Swaps in a minibinder against a Nitrospira surface-adhesin protein E-like domain

The target was a surface-adhesin protein E-like domain-containing protein from an unclassified Nitrospira.

Target sequence: MNRRKSTQHCRKWLPACFSGFWSLAACLLLNSLSASAEWVAVEKDYLSQGLQTVYVDPDSIRREGDLVTMWQLIDFKWMQGNPRGSTRFLSTMTHKQFDCAEKRVRLLAFTEFSRGMGTGIPADGYVDRGNWMPVEPDSINQALWEVGCGKE

Starting binder: SEEERRYRELNEVLDELYEYAEGIDPDSPLVIKAKDLVKNYQGDPSKSSIKVLKKLRDEVRREAERRQ

Folding the sequences together gives this model.
Amino acid sequence: MNRRKSTQHCRKWLPACFSGFWSLAACLLLNSLSASAEWVAVEKDYLSQGLQTVYVDPDSIRREGDLVTMWQLIDFKWMQGNPRGSTRFLSTMTHKQFDCAEKRVRLLAFTEFSRGMGTGIPADGYVDRGNWMPVEPDSINQALWEVGCGKE
Amino acid sequence: SEEERRYRELNEVLDELYEYAEGIDPDSPLVIKAKDLVKNYQGDPSKSSIKVLKKLRDEVRREAERRQ
């Protein structure tokens, strides 16, 4: 996986015009850029929230006809994975595509991370389209489908 | 709690899936499908998701047993 969520760089660096001002502004802009990709917790009554938190990146939501894509992040309170043979991880980032008309979902990409909130060492990535599958009741996919498809 | 019980149930099914899949050709369509579904349902302890994963586990287990 090359990169999915690159930082958005400020294109209007003008240091020659405001040299003293730019020293302070550069610090503030860097902090703002670090915080610009925001994960928003998905809160549905049917989701389990005591042992993990599910996030969506609202700026990643793309809509084309009945199809919607978005990035999901799950932050776990304890290590996941099979210690005998699989990668151990504390968070995942997953790119999913939803069909709003047929209420289906498929996986586009995933990455497992050694630390929380999509940080640390990435591992076990998957790129390319998975098979379409139904959105199951009261699932994480149901919650994201409601976010992306505008729950009716 | 019921939520904690479902999380344990989910993780047990996922562990079984990884374990059984190790005994099968990693390039088989079944193993590829299993990896896709495991990643889609990772972290989801809903009853419906666990039911789907248990059906998949049973399918993978049957295939692994044919190799004996």
């Amino acid at each position: 996986m090359n990169r999915r969520k690159s930082t958005q760089h400020c294109r209007k660096w003008l240091p020659a015009c405001f040299s003293g001002f730019w020293s302070l502004a550069a610090c503030l802009l860097l902090n703002s850029l670090s915080a610009s990709a925001e994960w928003v917790a998905v809160e549905k009554d049917y989701l389990s929230q005591g042992l993990q938190t599910v996030y969506v990146d609202p700026d990643s939501i793309r809509r084309e006809g009945d199809l919607v894509t978005m990035w999901q992040l799950i932050d776990f309170k304890w290590m996941q994975g099979n210690p005998r043979g699989s990668t151990r991880f504390l968070s995942t980032m997953t790119h999913k595509q939803f069909d709003c008309a047929e209420k289906r979902v498929r996986l586009l990409a995933f990455t497992e991370f050694s630390r929380g909130m999509g940080t640390g060492i990435p591992a076990d990535g998957y790129v390319d389209r998975g098979n379409w599958m139904p959105v199951e009741p009261d699932s994480i996919n149901q919650a994201l489908w409601e976010v992306g498809c505008g729950k009716e | 709690s019921e939520e904690e019980r479902r999380y344990r149930e989910l993780n047990e099914v996922l562990d079984e899936l990884y374990e059984y899949a190790e005994g099968i050709d990693p390039d088989s369509p079944l193993v590829i499908k299993a990896k896709d579904l495991v990643k889609n349902y990772q972290g989801d302890p809903s009853k419906s998701s666990i039911k789907v994963l248990k059906k998949l586990r049973d399918e993978v287990r049957r295939e692994a047993e044919r190799r004996q």

All structures and binding outcomes here were computed, and none was measured.

The first mutant combined Asn40→His, Tyr41→Asn and Ser48→Ala. Asn40, in the binder's second helix, had hydrogen-bonded to the target's Lys96 and Asn141, Tyr41 had rested on Met133 and Glu136, and Ser48 had bonded to the Pro137 backbone. The result was a large predicted loss. His40 and Ala48 still touched the target but without those bonds, and Asn41 found no steady partner, so the cost may have been shared.

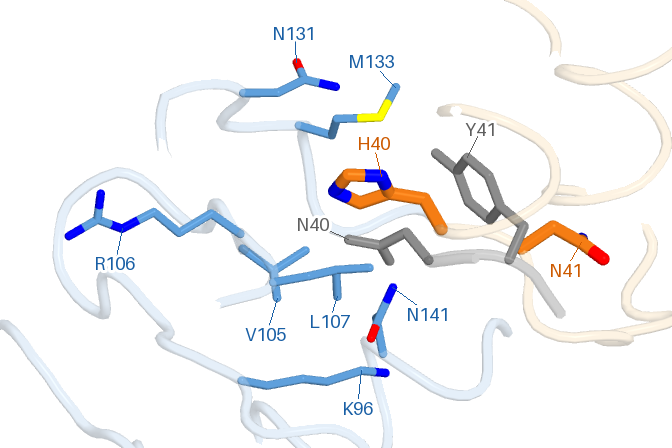
Asn40→His and Tyr41→Asn near the target's Lys96, Met133 and Asn141, with old side chains gray, new ones orange and target residues blue. Each close-up shows one of several predicted models, with close polar atoms joined by dashes; a bond that most other predictions lack is treated as absent in the text.

Next came Glu3→Asp and Lys39→Arg. Glu3, in the first helix, had contacted the target's loop from Ser48 to Leu51, while Lys39 had lain on Phe110 and formed salt bridges with Glu112 and Asp124. Computed binding went up, and both swaps were carried forward. Asp3 kept only its contact with the target's Ser48, and Arg39 only that with Phe110. Arginine's flat, charged tip suits an aromatic face, but the contacts did not explain the gain.

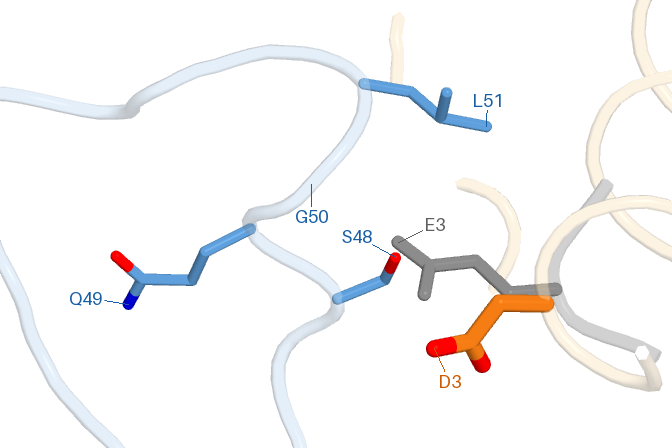
Glu3→Asp beside the target's Ser48, Gln49, Gly50 and Leu51.

Asp3→Ala, Glu19→Pro, Tyr41→His and Asp44→Tyr were tried together. The old residues had met, respectively, the target's Ser48, Arg84, Met133 and Glu136, and Ser139 and Ile140. This mutant scored far below the running best and could not be docked reliably. Proline may have disrupted the first helix, and tyrosine probably could not reproduce Asp44's hydrogen bond to the Ile140 backbone.

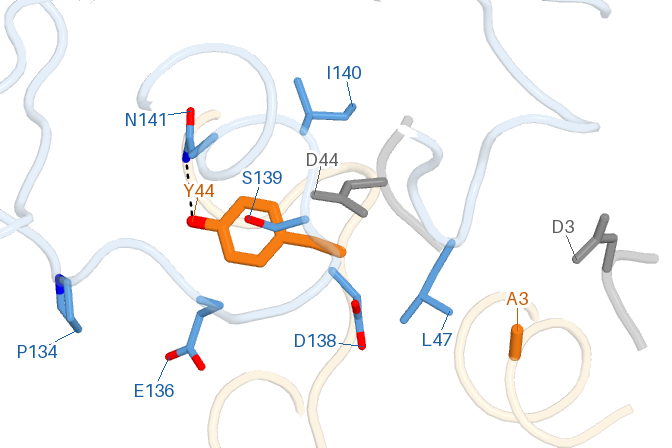
Asp44→Tyr and Asp3→Ala, with the target's Leu47, Ser139 and Ile140.

Another mutant carried Gln42→Val and Gly43→Gln in the loop after the second helix, with Ser49→Leu and Val52→Asn in the third. Gln42 had touched the target's Phe89, the Gly43 backbone had bonded to Gln52, Ser49 had grazed Ser139, and Val52 had leaned on Glu136. It was a much poorer predicted binder. The pose moved, with Gln43 bonding to the target's Gln72, Thr92 and Thr94 while the binder's Tyr7 left Leu51 and Gln52. A side chain at 43 may not have fitted the original arrangement.

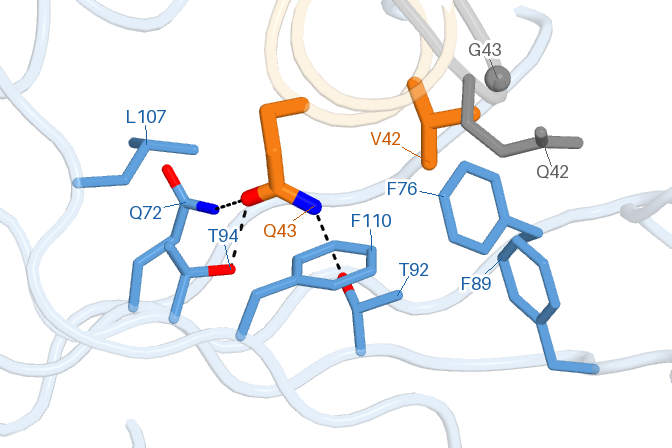
Gly43→Gln and Gln42→Val near the target's Gln72, Phe76, Thr92 and Thr94, with the old binder laid onto the new pose.

Asp36→Glu, Asn40→Leu and Ser48→Gly followed. Asp36 and Ser48 had bonded to the target's backbone at Asn131 and Pro137, and Asn40 had bonded to Asn141 while touching Leu107 and Met133. The mutant scored above the running best and replaced it. Leu40 spread across the target's Val105, Arg106, Leu107 and Met133, Glu36 added a bond to the Asn131 side chain, and Gly48 made little contact. Leucine plausibly fitted this largely nonpolar patch better than an amide had.

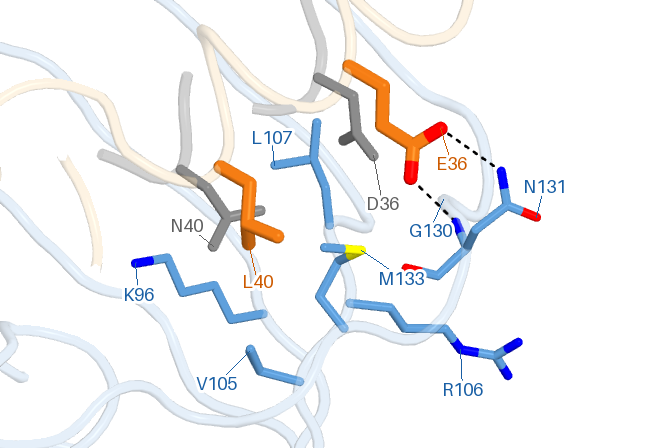
Asn40→Leu and Asp36→Glu against the target's Val105, Leu107, Asn131 and Met133.

Tyr7→Ile was paired with Val52→Asp. Tyr7 had packed against the target's Leu51, Phe76 and Gln80, also hydrogen-bonding to the last, and Val52 had sat against Glu136. Computed binding fell sharply. Ile7 reached only Leu51, and Asp52 brought a negative charge close to Glu136. Lost packing and charge repulsion could each have contributed.

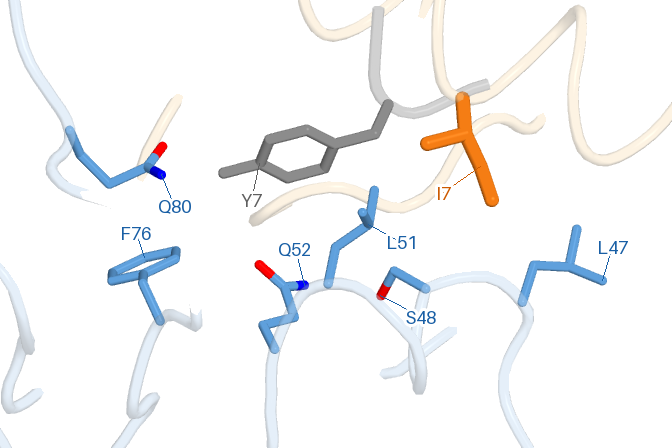
Tyr7→Ile among the target's Leu51, Phe76 and Gln80.

The next swaps were Glu36→Asp, Tyr41→Lys and Gln42→Lys. Glu36 had engaged the target's Gly130 and Asn131, Tyr41 had only brushed the Met133 region, and Gln42 had touched Phe76 and Phe110 and bonded to Thr92. By the score, this mutant was far inferior. Asp36 still bonded to Asn131, Lys41 made little contact, and Lys42 formed a salt bridge with Glu112. That apparently did not make up for Gln42's lost contacts and Leu40's departure from the target's Leu107.

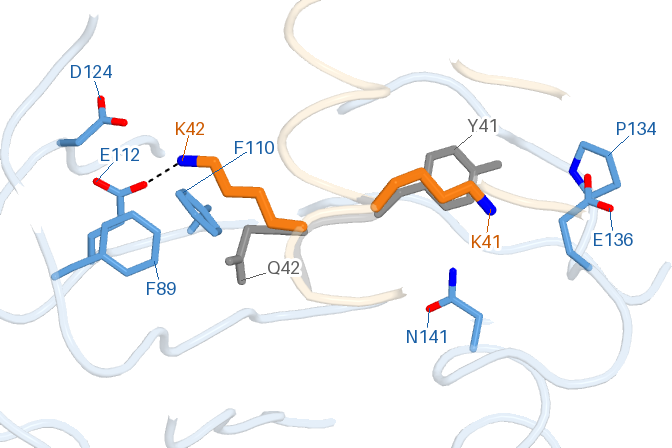
Gln42→Lys and Tyr41→Lys near the target's Phe110, Glu112 and Glu136.

Glu36→Asp was then combined with Gly48→Ser, changing the residue that bonded to the target's Asn131 and one that skimmed Glu136. Predicted binding was essentially unchanged, and the running best stayed. Asp36 held the Asn131 backbone, and Ser48 recovered its bond to Pro137. Since this undid both swaps that had accompanied Asn40→Leu, the leucine most likely accounted for that earlier gain. It also pointed to the lysines as the trouble in the preceding mutant.

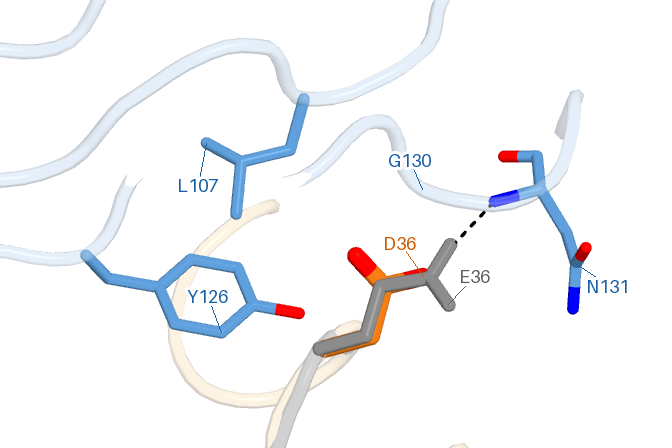
Glu36→Asp beside the target's Gly130 and Asn131.

Asp3→Asn, Glu4→Asp, Leu37→Phe and Gly43→Pro came together. Asp3 had touched the target's Ser48, Glu4 had grazed Leu51, Leu37 had packed on Met133, and Gly43 had bonded to Gln52. A heavy predicted loss followed, with no dependable pose. Proline may have constrained the loop, or phenylalanine crowded Met133.

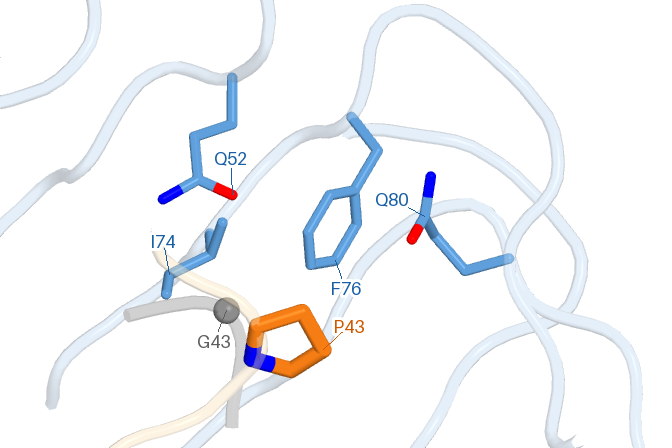
Gly43→Pro near the target's Gln52, Ile74 and Phe76.

Glu4→Leu, Leu40→Met, Gln42→Val and Gly43→Leu altered the light contact with the target's Leu51, the packing around Leu107, and the loop's hold on Phe76, Thr92 and Gln52. The mutant scored far below the running best. Its placement was too uncertain to interpret, though it was another case of a bulkier residue replacing Gly43.

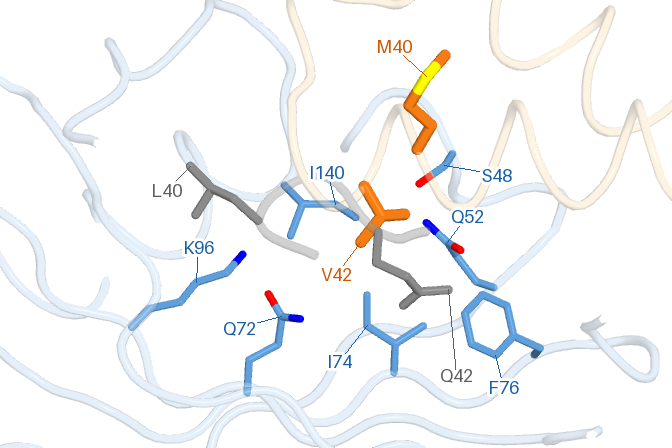
Gln42→Val and Leu40→Met, with the target's Gln72, Phe76 and Lys96.

Leu40→Glu and Gly48→His replaced the leucine on the target's Val105, Leu107 and Met133 and the glycine near Glu136. Computed binding dropped steeply, and no convincing complex emerged. Burying a carboxylate on that patch would probably be costly, although the histidine could also have interfered.

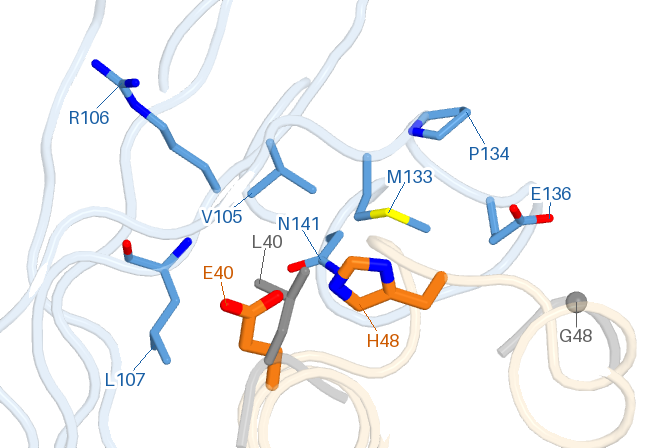
Leu40→Glu and Gly48→His near the target's Leu107, Met133 and Glu136, laid onto the earlier design's pose.

The following mutant had Leu14→Val, Glu36→Thr, Gln42→Pro and Pro45→Ser. Leu14 had had no steady target contact, Glu36 had bonded to the target's Asn131, Gln42 had met Phe76, Thr92 and Phe110, and Pro45 had brushed Ser48 and Gln52. It was a better predicted binder and became the running best. Thr36 packed on Val127, Pro42 lay lightly near Ile74 and Phe76, and Val14 and Ser45 had no steady partners. Elsewhere, the binder's Tyr18 reached the target's Gly85, and Glu22 formed a salt bridge with Arg84. Moving the proline may have reshaped the loop favorably, but no swap was isolated.

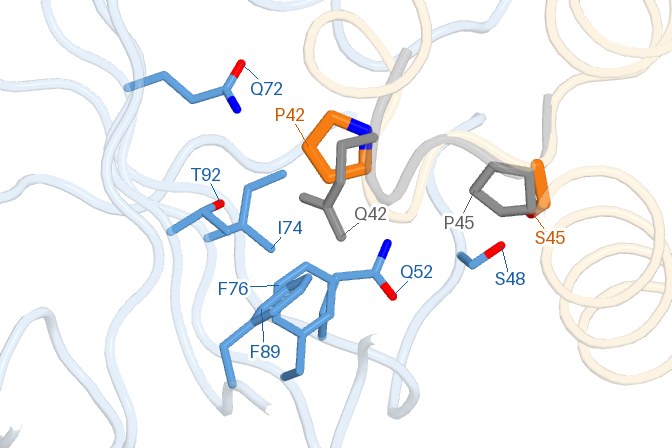
Gln42→Pro and Pro45→Ser near the target's Gln52, Ile74 and Phe76.

Asp3→Asn, Glu22→Pro and Gly43→Pro changed the residues meeting the target's Ser48, Arg84 and Gln52. This was a large predicted loss. Pro43 kept the backbone bond to Gln52, but the pose shifted, the Arg84 salt bridge vanished, and the binder's Tyr7 and Asp15 lost their bonds to Gln80 and Asn82. Either proline could have unseated the first helix.

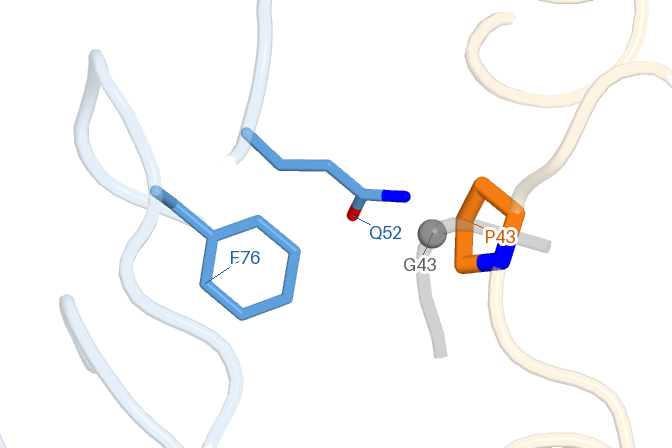
Gly43→Pro beside the target's Gln52 and Phe76.

Then came Lys35→Ile, Arg39→Leu, Pro42→Glu and Ser49→Leu. Arg39 by now lay on the target's Phe110, paired with Glu112 and bonded to the Gly85 backbone, whereas the others had made only glancing contacts. The mutant proved far inferior by the score and had no trustworthy pose. Leucine could not supply arginine's polar interactions, which offered one possible explanation.

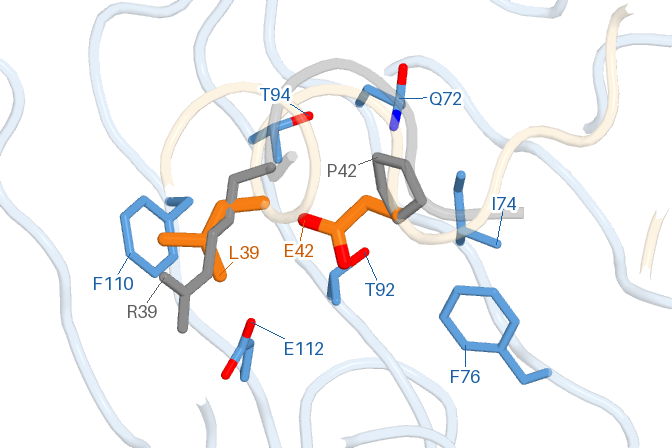
Arg39→Leu and Pro42→Glu near the target's Phe76, Phe110 and Glu112, laid onto the earlier design's pose.

Asp3→Glu, Tyr18→Arg, Leu37→Ala and Leu40→Asn were tested as a set. Asp3 had touched the target's Ser48, Tyr18 had lain on Asn82 and Gly85, and both leucines had met Met133, with Leu40 also covering Val105 to Leu107. Computed binding went down a long way. Glu3 gained hydrogen bonds and Ala37 still reached Met133, but Arg18 only skimmed Asn82, and Asn40 gave up Val105 to Leu107. The extra polar contacts seemingly could not replace the packing.

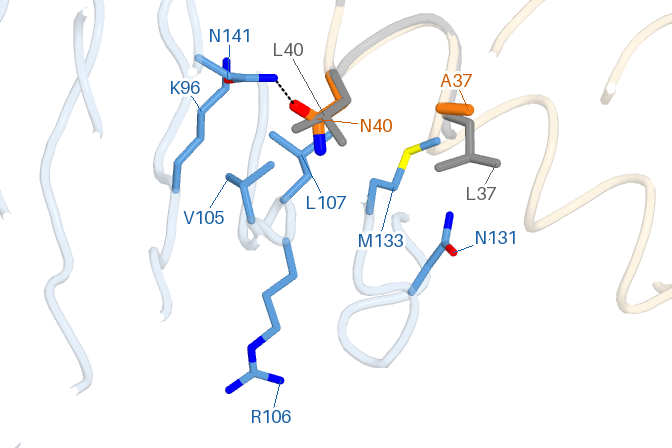
Leu40→Asn and Leu37→Ala against the target's Val105, Leu107, Met133 and Asn141.

Asp15→Ala and Leu40→Phe changed the residue bonded to the target's Asn82 and the leucine on the nonpolar patch. The pair scored far below the running best. Phe40 packed on the same residues as leucine had, and Ala15 touched Pro83, but the Asn82 bond was gone and the binder's Tyr18, Glu22 and Arg39 lost contacts with Arg84 and Gly85. Either the missing bond or the bulkier ring may have loosened the grip on that loop.

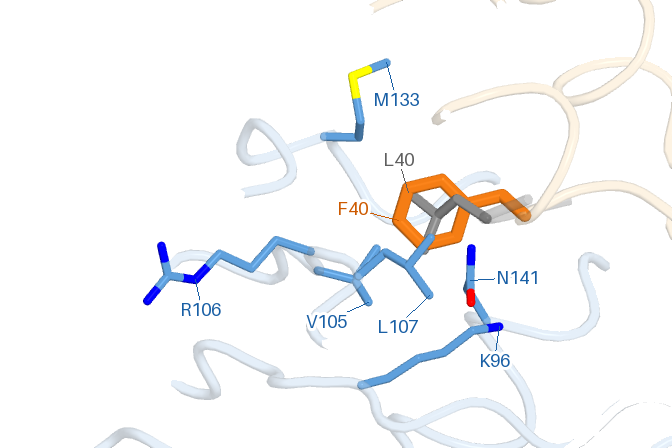
Leu40→Phe against the target's Lys96, Val105, Leu107 and Met133.

Leu37→Lys, Arg39→Lys and Asp44→Gln affected the contacts with the target's Met133, with Gly85, Phe110 and Glu112, and with Ser139 and Ile140. Predicted binding was much poorer, and the binder's position was unresolved. Lysine at 39 had been tolerated in the starting design, so suspicion fell more on the charge beside Met133 or the loss of Asp44.

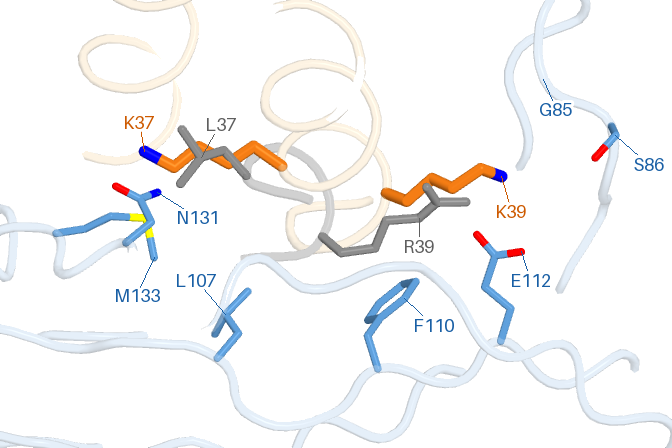
Arg39→Lys and Leu37→Lys near the target's Phe110, Glu112 and Met133.

Tyr18→Val and Arg39→Asn shortened the side chains that had met the target's Asn82 and Gly85 and, for Arg39, Phe110 and Glu112. The mutant scored below the running best. Val18 hardly reached Asn82, and Asn39 kept Phe110 but lost the salt bridge and backbone bond. Both were probably too short for their partners.

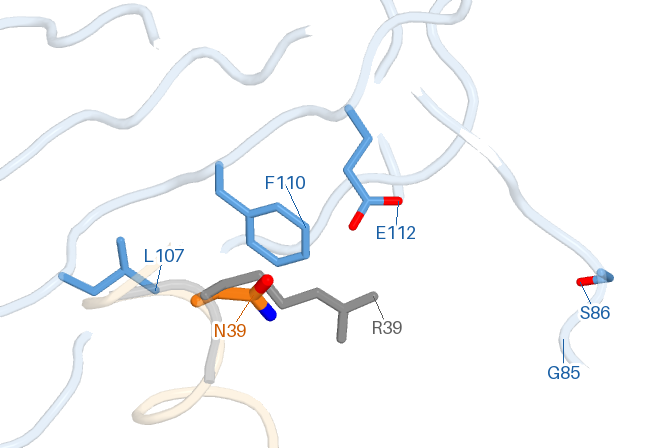
Arg39→Asn near the target's Gly85, Phe110 and Glu112.

The best design overall carried Glu3→Asp, Leu14→Val, Asp36→Thr, Lys39→Arg, Asn40→Leu, Gln42→Pro, Pro45→Ser and Ser48→Gly. It scored far above the starting binder, with a confidently predicted interface.

Final binder: SEDERRYRELNEVVDELYEYAEGIDPDSPLVIKAKTLVRLYPGDSSKGSIKVLKKLRDEVRREAERRQ

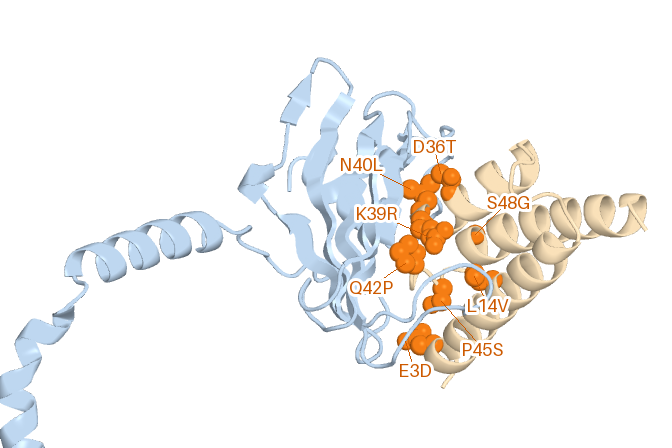
The whole final complex, with the target pale blue, the binder pale orange and side chains that differ from the start as orange spheres.

The predictions most clearly favored leucine at binder position 40, on the target's Val105, Leu107 and Met133, with Leu37 alongside. Because swaps always came in groups, the other preferences were less certain. They included arginine at 39 for the target's Gly85, Phe110 and Glu112, and a loop with Gly43 bonding to Gln52 and Asp44 to the Ile140 backbone. On the first helix, the favored design used Tyr7 against the target's Leu51 and Gln80, and Asp15, Tyr18 and Glu22 along the loop from Asn82 to Gly85. Positions 36 and 48 were more forgiving. The predictions argued against a polar or charged residue at 40, any replacement of Gly43, prolines within the first helix, shorter side chains at 7, 18 and 39, and an acid at 52 facing the target's Glu136.